User: A tryptophan sits in a loop of this target, a Streptomyces glycoside hydrolase family 3 C-terminal domain-containing protein. How does a 74-residue minibinder meet the surface around it?

Target: MGTREHRATADRIADRTTTLITNRGGLLPLSPRRHRDLLVVGVDAAAPSGTGGPPTSVLARALSGLGFRTEALTTGTSGSPGPSPRRIEAAVAATRGRDAVIVTTYDIAAGSAQRTLVARLVATGVPVVHLALRNPYDIALLDGRDTAPGASLAAYCWTDVELRAAARVIAGRTAPRGKLPVAVRHADDPSRVLYPIGHGLSY

Starting binder: MPKDPAFMELVDMYDFLIDHAKEEEEFKTIIEMVKNYIELYAKVDPEIAAYLQKKLEEYKKALEEFKKEKKKKS

Modelled complex:
Amino acid sequence: MGTREHRATADRIADRTTTLITNRGGLLPLSPRRHRDLLVVGVDAAAPSGTGGPPTSVLARALSGLGFRTEALTTGTSGSPGPSPRRIEAAVAATRGRDAVIVTTYDIAAGSAQRTLVARLVATGVPVVHLALRNPYDIALLDGRDTAPGASLAAYCWTDVELRAAARVIAGRTAPRGKLPVAVRHADDPSRVLYPIGHGLSY
Amino acid sequence: MPKDPAFMELVDMYDFLIDHAKEEEEFKTIIEMVKNYIELYAKVDPEIAAYLQKKLEEYKKALEEFKKEKKKKS
């Protein structure tokens, strides 16, 4: 698989590429003192061959190792057709009593059930942190008043390495250093830039 | 071909971004990211660094093709 040096290099790359796109009201970083109980929910897209487990479980475990109390809840194993209405309702119900929800997405399409899931989670009033597991364009579909999470991160990949890096950013153990390599444009008007090339927030 | 499937999936994502790039600056930014990865892997995994060098040349060619197409349209 890899040496200690190979793994350390991968972690350094992930810490340099994890990109914080939005952070409304300074929601991130979370701390176990302010946001102890976390729900991690989303599509558990098939792990890349020869890598770790489902994204929700890996991310929840990484956050638990950083002092949070976590529960993982898959909404399915495919981004298309996406979570069923029954799984969306289960996710919404699971937010009860949580201090924050971390929702993962994988290649959202317009009209996607994943977008509906995020909108339903935002509607609960529980703080929502979004992690785009693959491409940053997912964030363009979550920029409306009713769909915008409190914070959005882009990971560009969903191996255990990237998920651990995302957990470190969420927990404030490292500052996000990533910058968008592409513009994220408005979904309804691609001539308008929502987040420009080089965009990336930090702490 | 590097044997790390997670690494290959990350490369596939950058291929996707190159295919969807709309401006010269997007190509240049992705190229610069790949150069940084080459530097990080050079001493750690020469096979990965060599593969990334191959991708770098592919992305540079894609940038030149993009510039030619943009020039024809103007």

Advisor: With two helices. The first lies along the target's loops near R134 and Y137, while the second runs from its P181 loop to its N-terminal helix. All structures and outcomes here are computed, with no laboratory measurement behind them.

User: The first round swaps the binder's L17P and E26D. L17, in helix 1, rests on target Y137 and V182. E26, in helix 2, touches target V182 and I197 and hydrogen-bonds to the A183 backbone.

Advisor: This is a much poorer predicted binder, with no reliable placement. Proline may disrupt the helix, and the shorter aspartate may not reach A183.

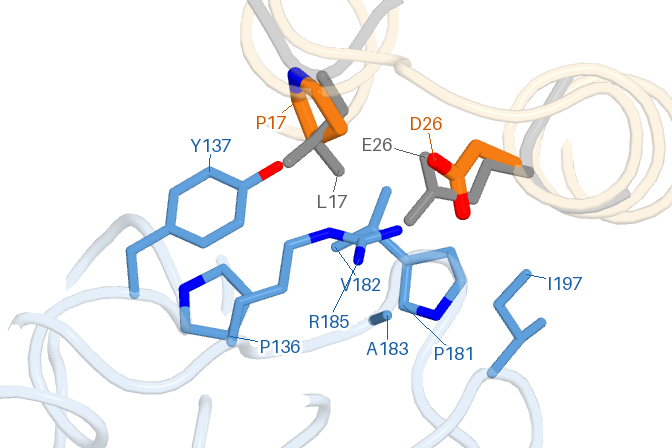
L17P and E26D, overlaid on the parent pose near target Y137, V182 and A183, with old side chains gray, new ones orange and target residues blue. Throughout, dashed lines are the polar contacts of just the one model drawn; some don't hold up in repeat predictions, and the text doesn't count them.

User: What about F16W? F16, in helix 1, lies against target N135 and Y137.

Advisor: The result is a poorer predicted binder whose position is uncertain. Perhaps the larger ring fits badly here.

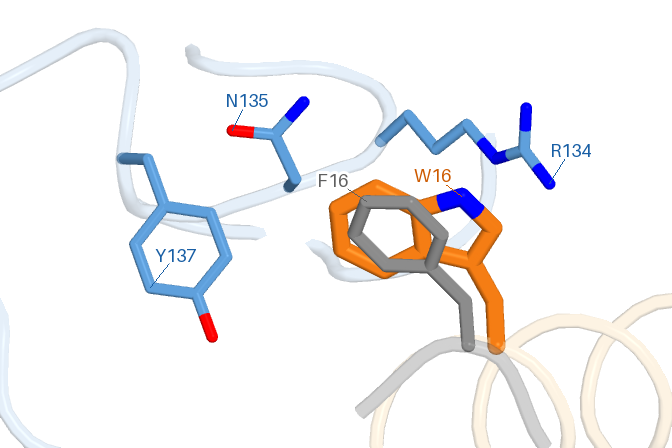
F16W beside target N135 and Y137.

User: And F16E, replacing that same ring with an acid?

Advisor: Predicted binding is about unchanged, so the parent sequence stays. E16 only grazes target R134, and binder V44 leaves target H6. The ring seems dispensable in this pose.

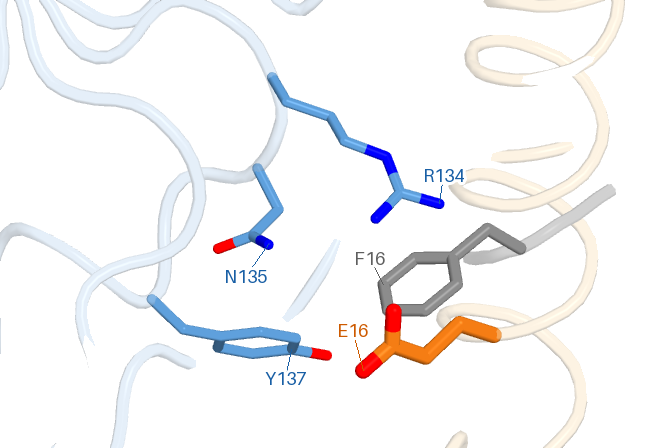
F16E near target R134, N135 and Y137.

User: Next come Y41R and K43L in helix 2. Y41 touches target T9 and I13, while K43 has no lasting contact.

Advisor: Together they make a much better predicted binder, the new parent sequence. The pose shifts: L43 settles against target H6, T9 and A10, its backbone hydrogen-bonding to H6, while R41 has no stable partner. Binder D4 gains a hydrogen bond to the target's S49 backbone. Leucine plausibly suits that small, partly nonpolar patch, though neither swap is tested alone.

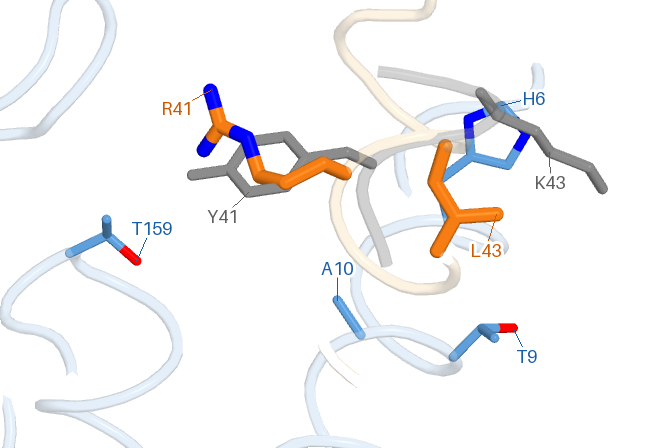
Y41R and K43L near target H6, T9 and A10, with the old binder overlaid on the new pose.

User: How about A6L with M33N? A6, in helix 1, nestles against target A46, A47 and P48. M33, in helix 2, touches target Y156 and P181.

Advisor: The pair gives a far poorer predicted binder. L6 keeps only P48, and N33 just brushes target K179 and P181. Crowding at 6 or lost nonpolar packing at 33 could be responsible.

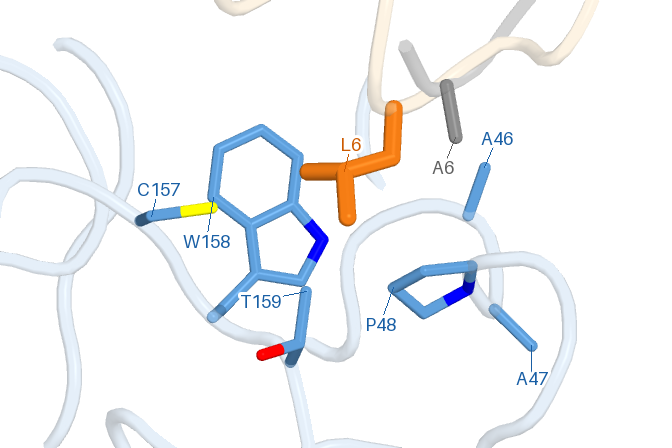
A6L beside target A46, A47 and P48.

User: Now F16L and L17Y. Both old residues touch target Y137, and L17 also meets V182.

Advisor: That variant is a poorer predicted binder. L16 scarcely reaches Y137. Y17 adds target P136 and a hydrogen bond to N135, but binder E26 loses V182 and A183. The tyrosine may be nudging helix 2 away.

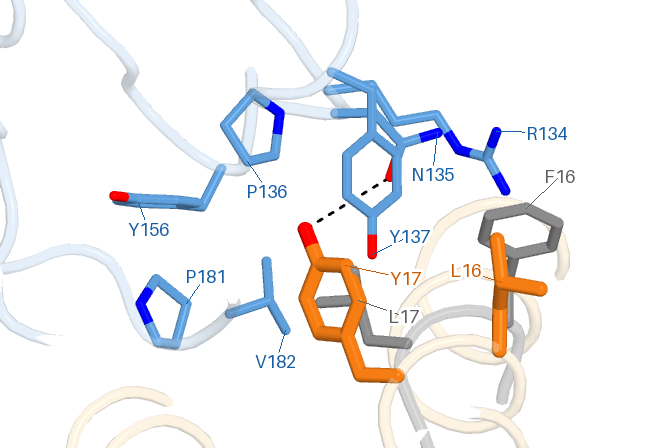
F16L and L17Y among target N135, P136, Y137 and V182.

User: What does M33W do, where methionine lies on target Y156 and P181?

Advisor: It yields a much poorer predicted binder that finds no dependable pose. Taken with the asparagine variant, this suggests a space suited to a flexible, medium-sized nonpolar chain.

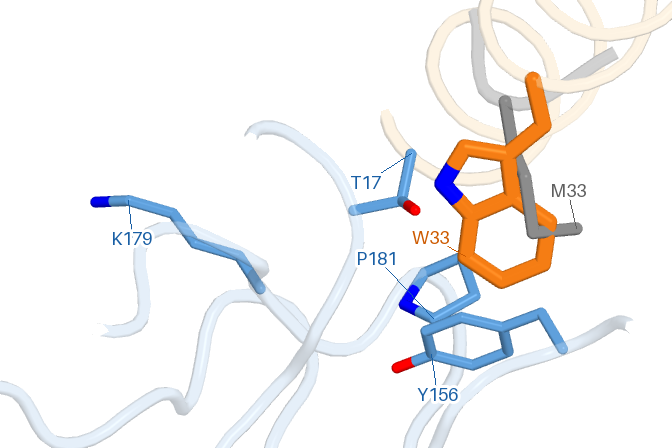
M33W near target Y156 and P181.

User: Then I30A and N36G, both in helix 2? I30 contacts target V182, and N36 skims I13 and T17.

Advisor: Out comes a far poorer predicted binder, without a convincing placement. Alanine offers V182 less surface and glycine tends to loosen helices, so either could matter.

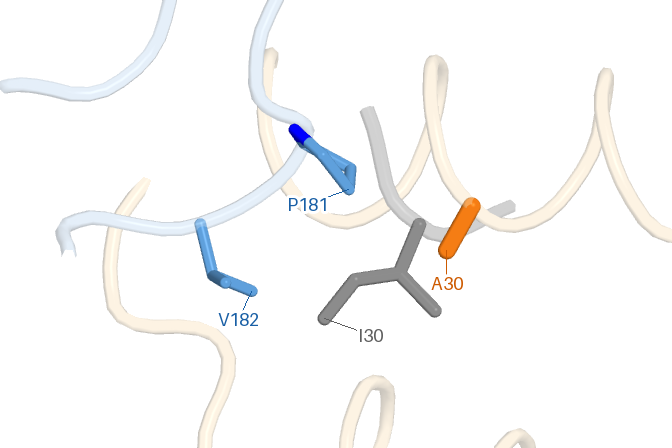
I30A beside target P181 and V182.

User: What about L10M? L10, in helix 1, sits against target C157 and the tryptophan, W158.

Advisor: This is a better predicted binder and becomes the parent sequence. M10 keeps both neighbors and reaches target T159, probably because its unbranched chain can follow the loop. Binder Y37 gains a hydrogen bond to target E162, though binder E9 loses a salt bridge to R134.

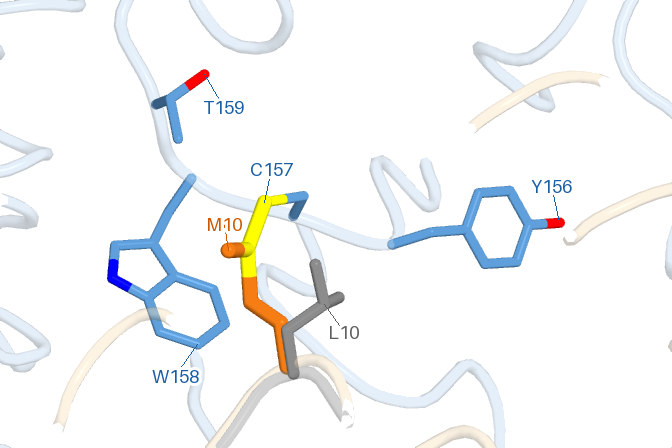
L10M along target C157, W158 and T159.

User: Next are A6V and E9N in helix 1. A6 touches target A46 and P48. E9 hydrogen-bonds to target Y106, lies on W158 and bonds to R134 through its own backbone.

Advisor: They produce a much poorer predicted binder. V6 adds A47, but N9 retains only the backbone bond. Asparagine may be too short, and valine is less comfortable in helices than alanine.

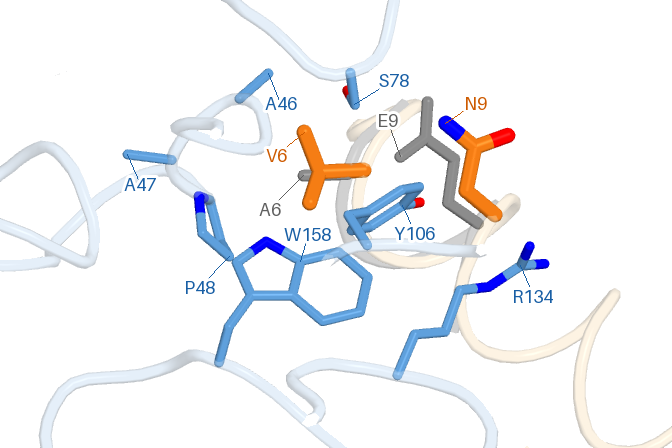
A6V and E9N near target P48, Y106, R134 and W158.

User: And E9S alone, at that same contact with Y106, R134 and W158?

Advisor: Here we get a poorer predicted binder. S9 keeps just the backbone bond to R134, and binder Y37 and R41 lose their links to target E162. Glutamate's reach appears useful.

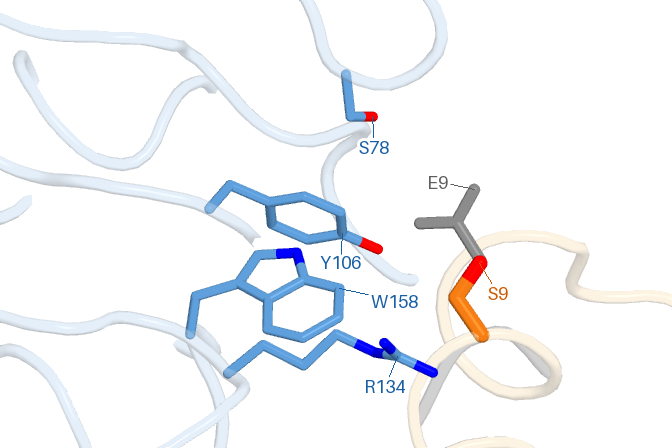
E9S near target Y106, R134 and W158.

User: How do L17M and Y37K fare? L17 now touches only target Y137, and Y37, in helix 2, hydrogen-bonds to E162.

Advisor: The combination is a better predicted binder, and both carry into the parent sequence. M17 trades Y137 for target P136, P181 and V182, while K37 forms a salt bridge with E162. Broader nonpolar packing and charge pairing are both plausible causes.

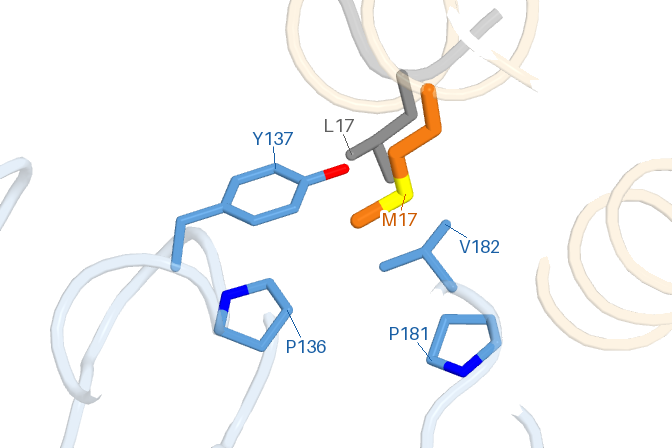
L17M among target P136, Y137, P181 and V182.

User: What of E26V and K37I? E26 holds target V182, I197 and the A183 backbone, and K37 pairs with E162.

Advisor: These leave a far poorer predicted binder with no trustworthy pose. Neither new side chain can make the old polar interaction, which may explain it.

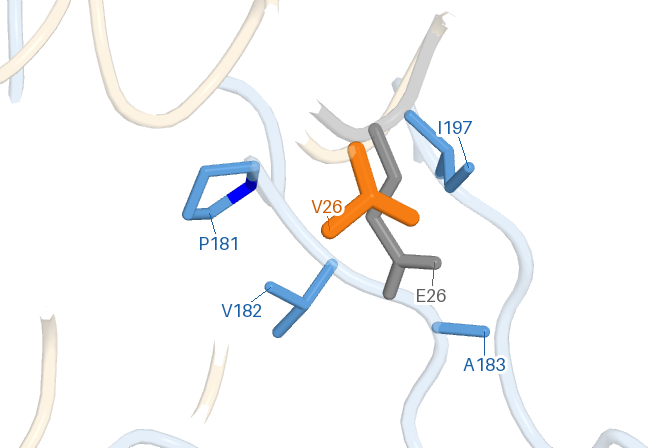
E26V, overlaid on the parent pose near target V182, A183 and I197.

User: Now F16E with I30V, where F16 rests on target Y137 and I30 on V182.

Advisor: It is a much poorer predicted binder. E16 hardly meets target R134 and Y137, and V30 only grazes P181 and V182. F16E was neutral earlier, which points toward the shortened residue 30, but that was in a different pose.

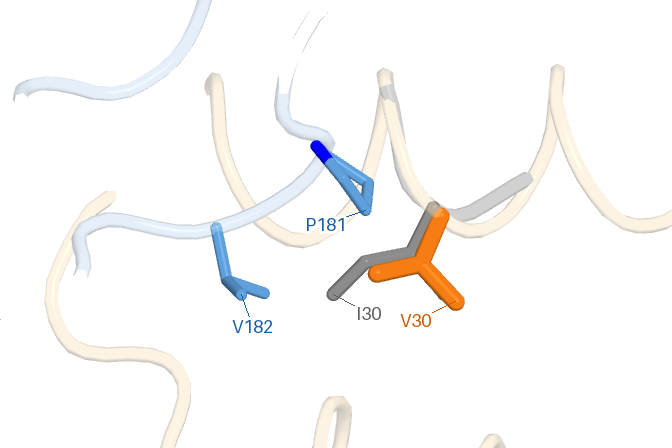
I30V beside target P181 and V182.

User: And E9S with L40I? E9 contacts target Y106, R134 and W158, and L40, in helix 2, touches I13, A14 and V161.

Advisor: This proves a far poorer predicted binder. S9 bonds to Y106 and R134 this time but misses W158. I40 exchanges A14 for A10 and bonds to H6 through its backbone, while binder E26 loses V182 and A183. Isoleucine's branching may displace the helix, though E9S was already unfavorable alone.

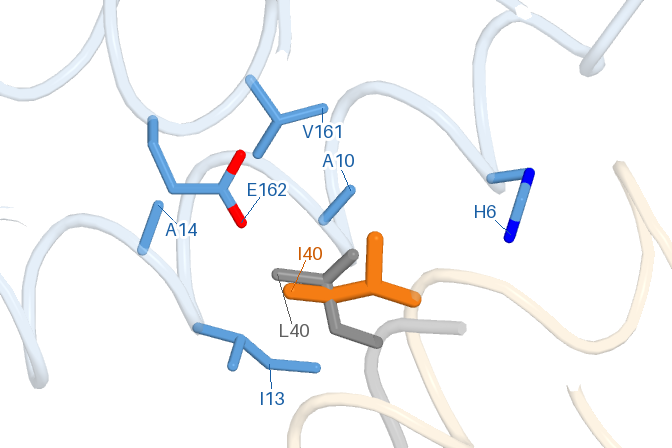
L40I near target A10, I13, A14 and V161.

User: Which design leads overall, and what does this target want?

Advisor: The design carrying L10M, L17M, Y37K, Y41R and K43L is a much better predicted binder than the start, with a confidently modelled interface.

Final binder: MPKDPAFMEMVDMYDFMIDHAKEEEEFKTIIEMVKNKIELRALVDPEIAAYLQKKLEEYKKALEEFKKEKKKKS

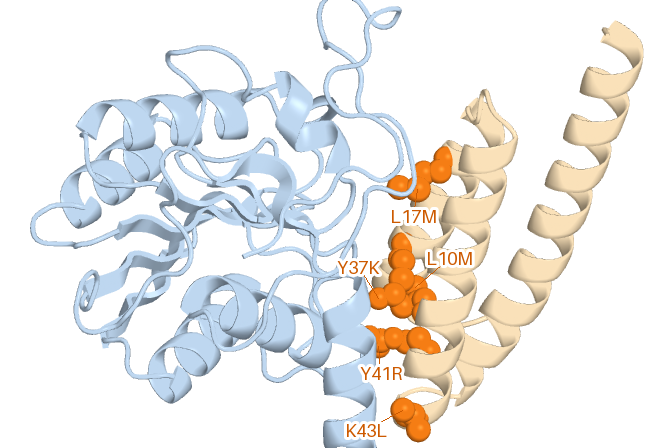
The final complex, with the target pale blue, the binder pale orange and changed side chains as orange spheres.

The predictions favor medium-sized nonpolar side chains: binder M10 on target C157, M17, I30 and M33 around the P181–V182 loop, and L40 and L43 on the N-terminal helix. They also favor long charged ones, with binder E9 reaching target Y106, E26 reaching the A183 backbone, and K37 and R41 pairing with E162. They disfavor tryptophan at binder positions 16 and 33 and a short residue at 9. On weaker evidence from paired swaps, they also argue against enlarging A6, shortening E26 or I30, and placing proline or glycine within the helices.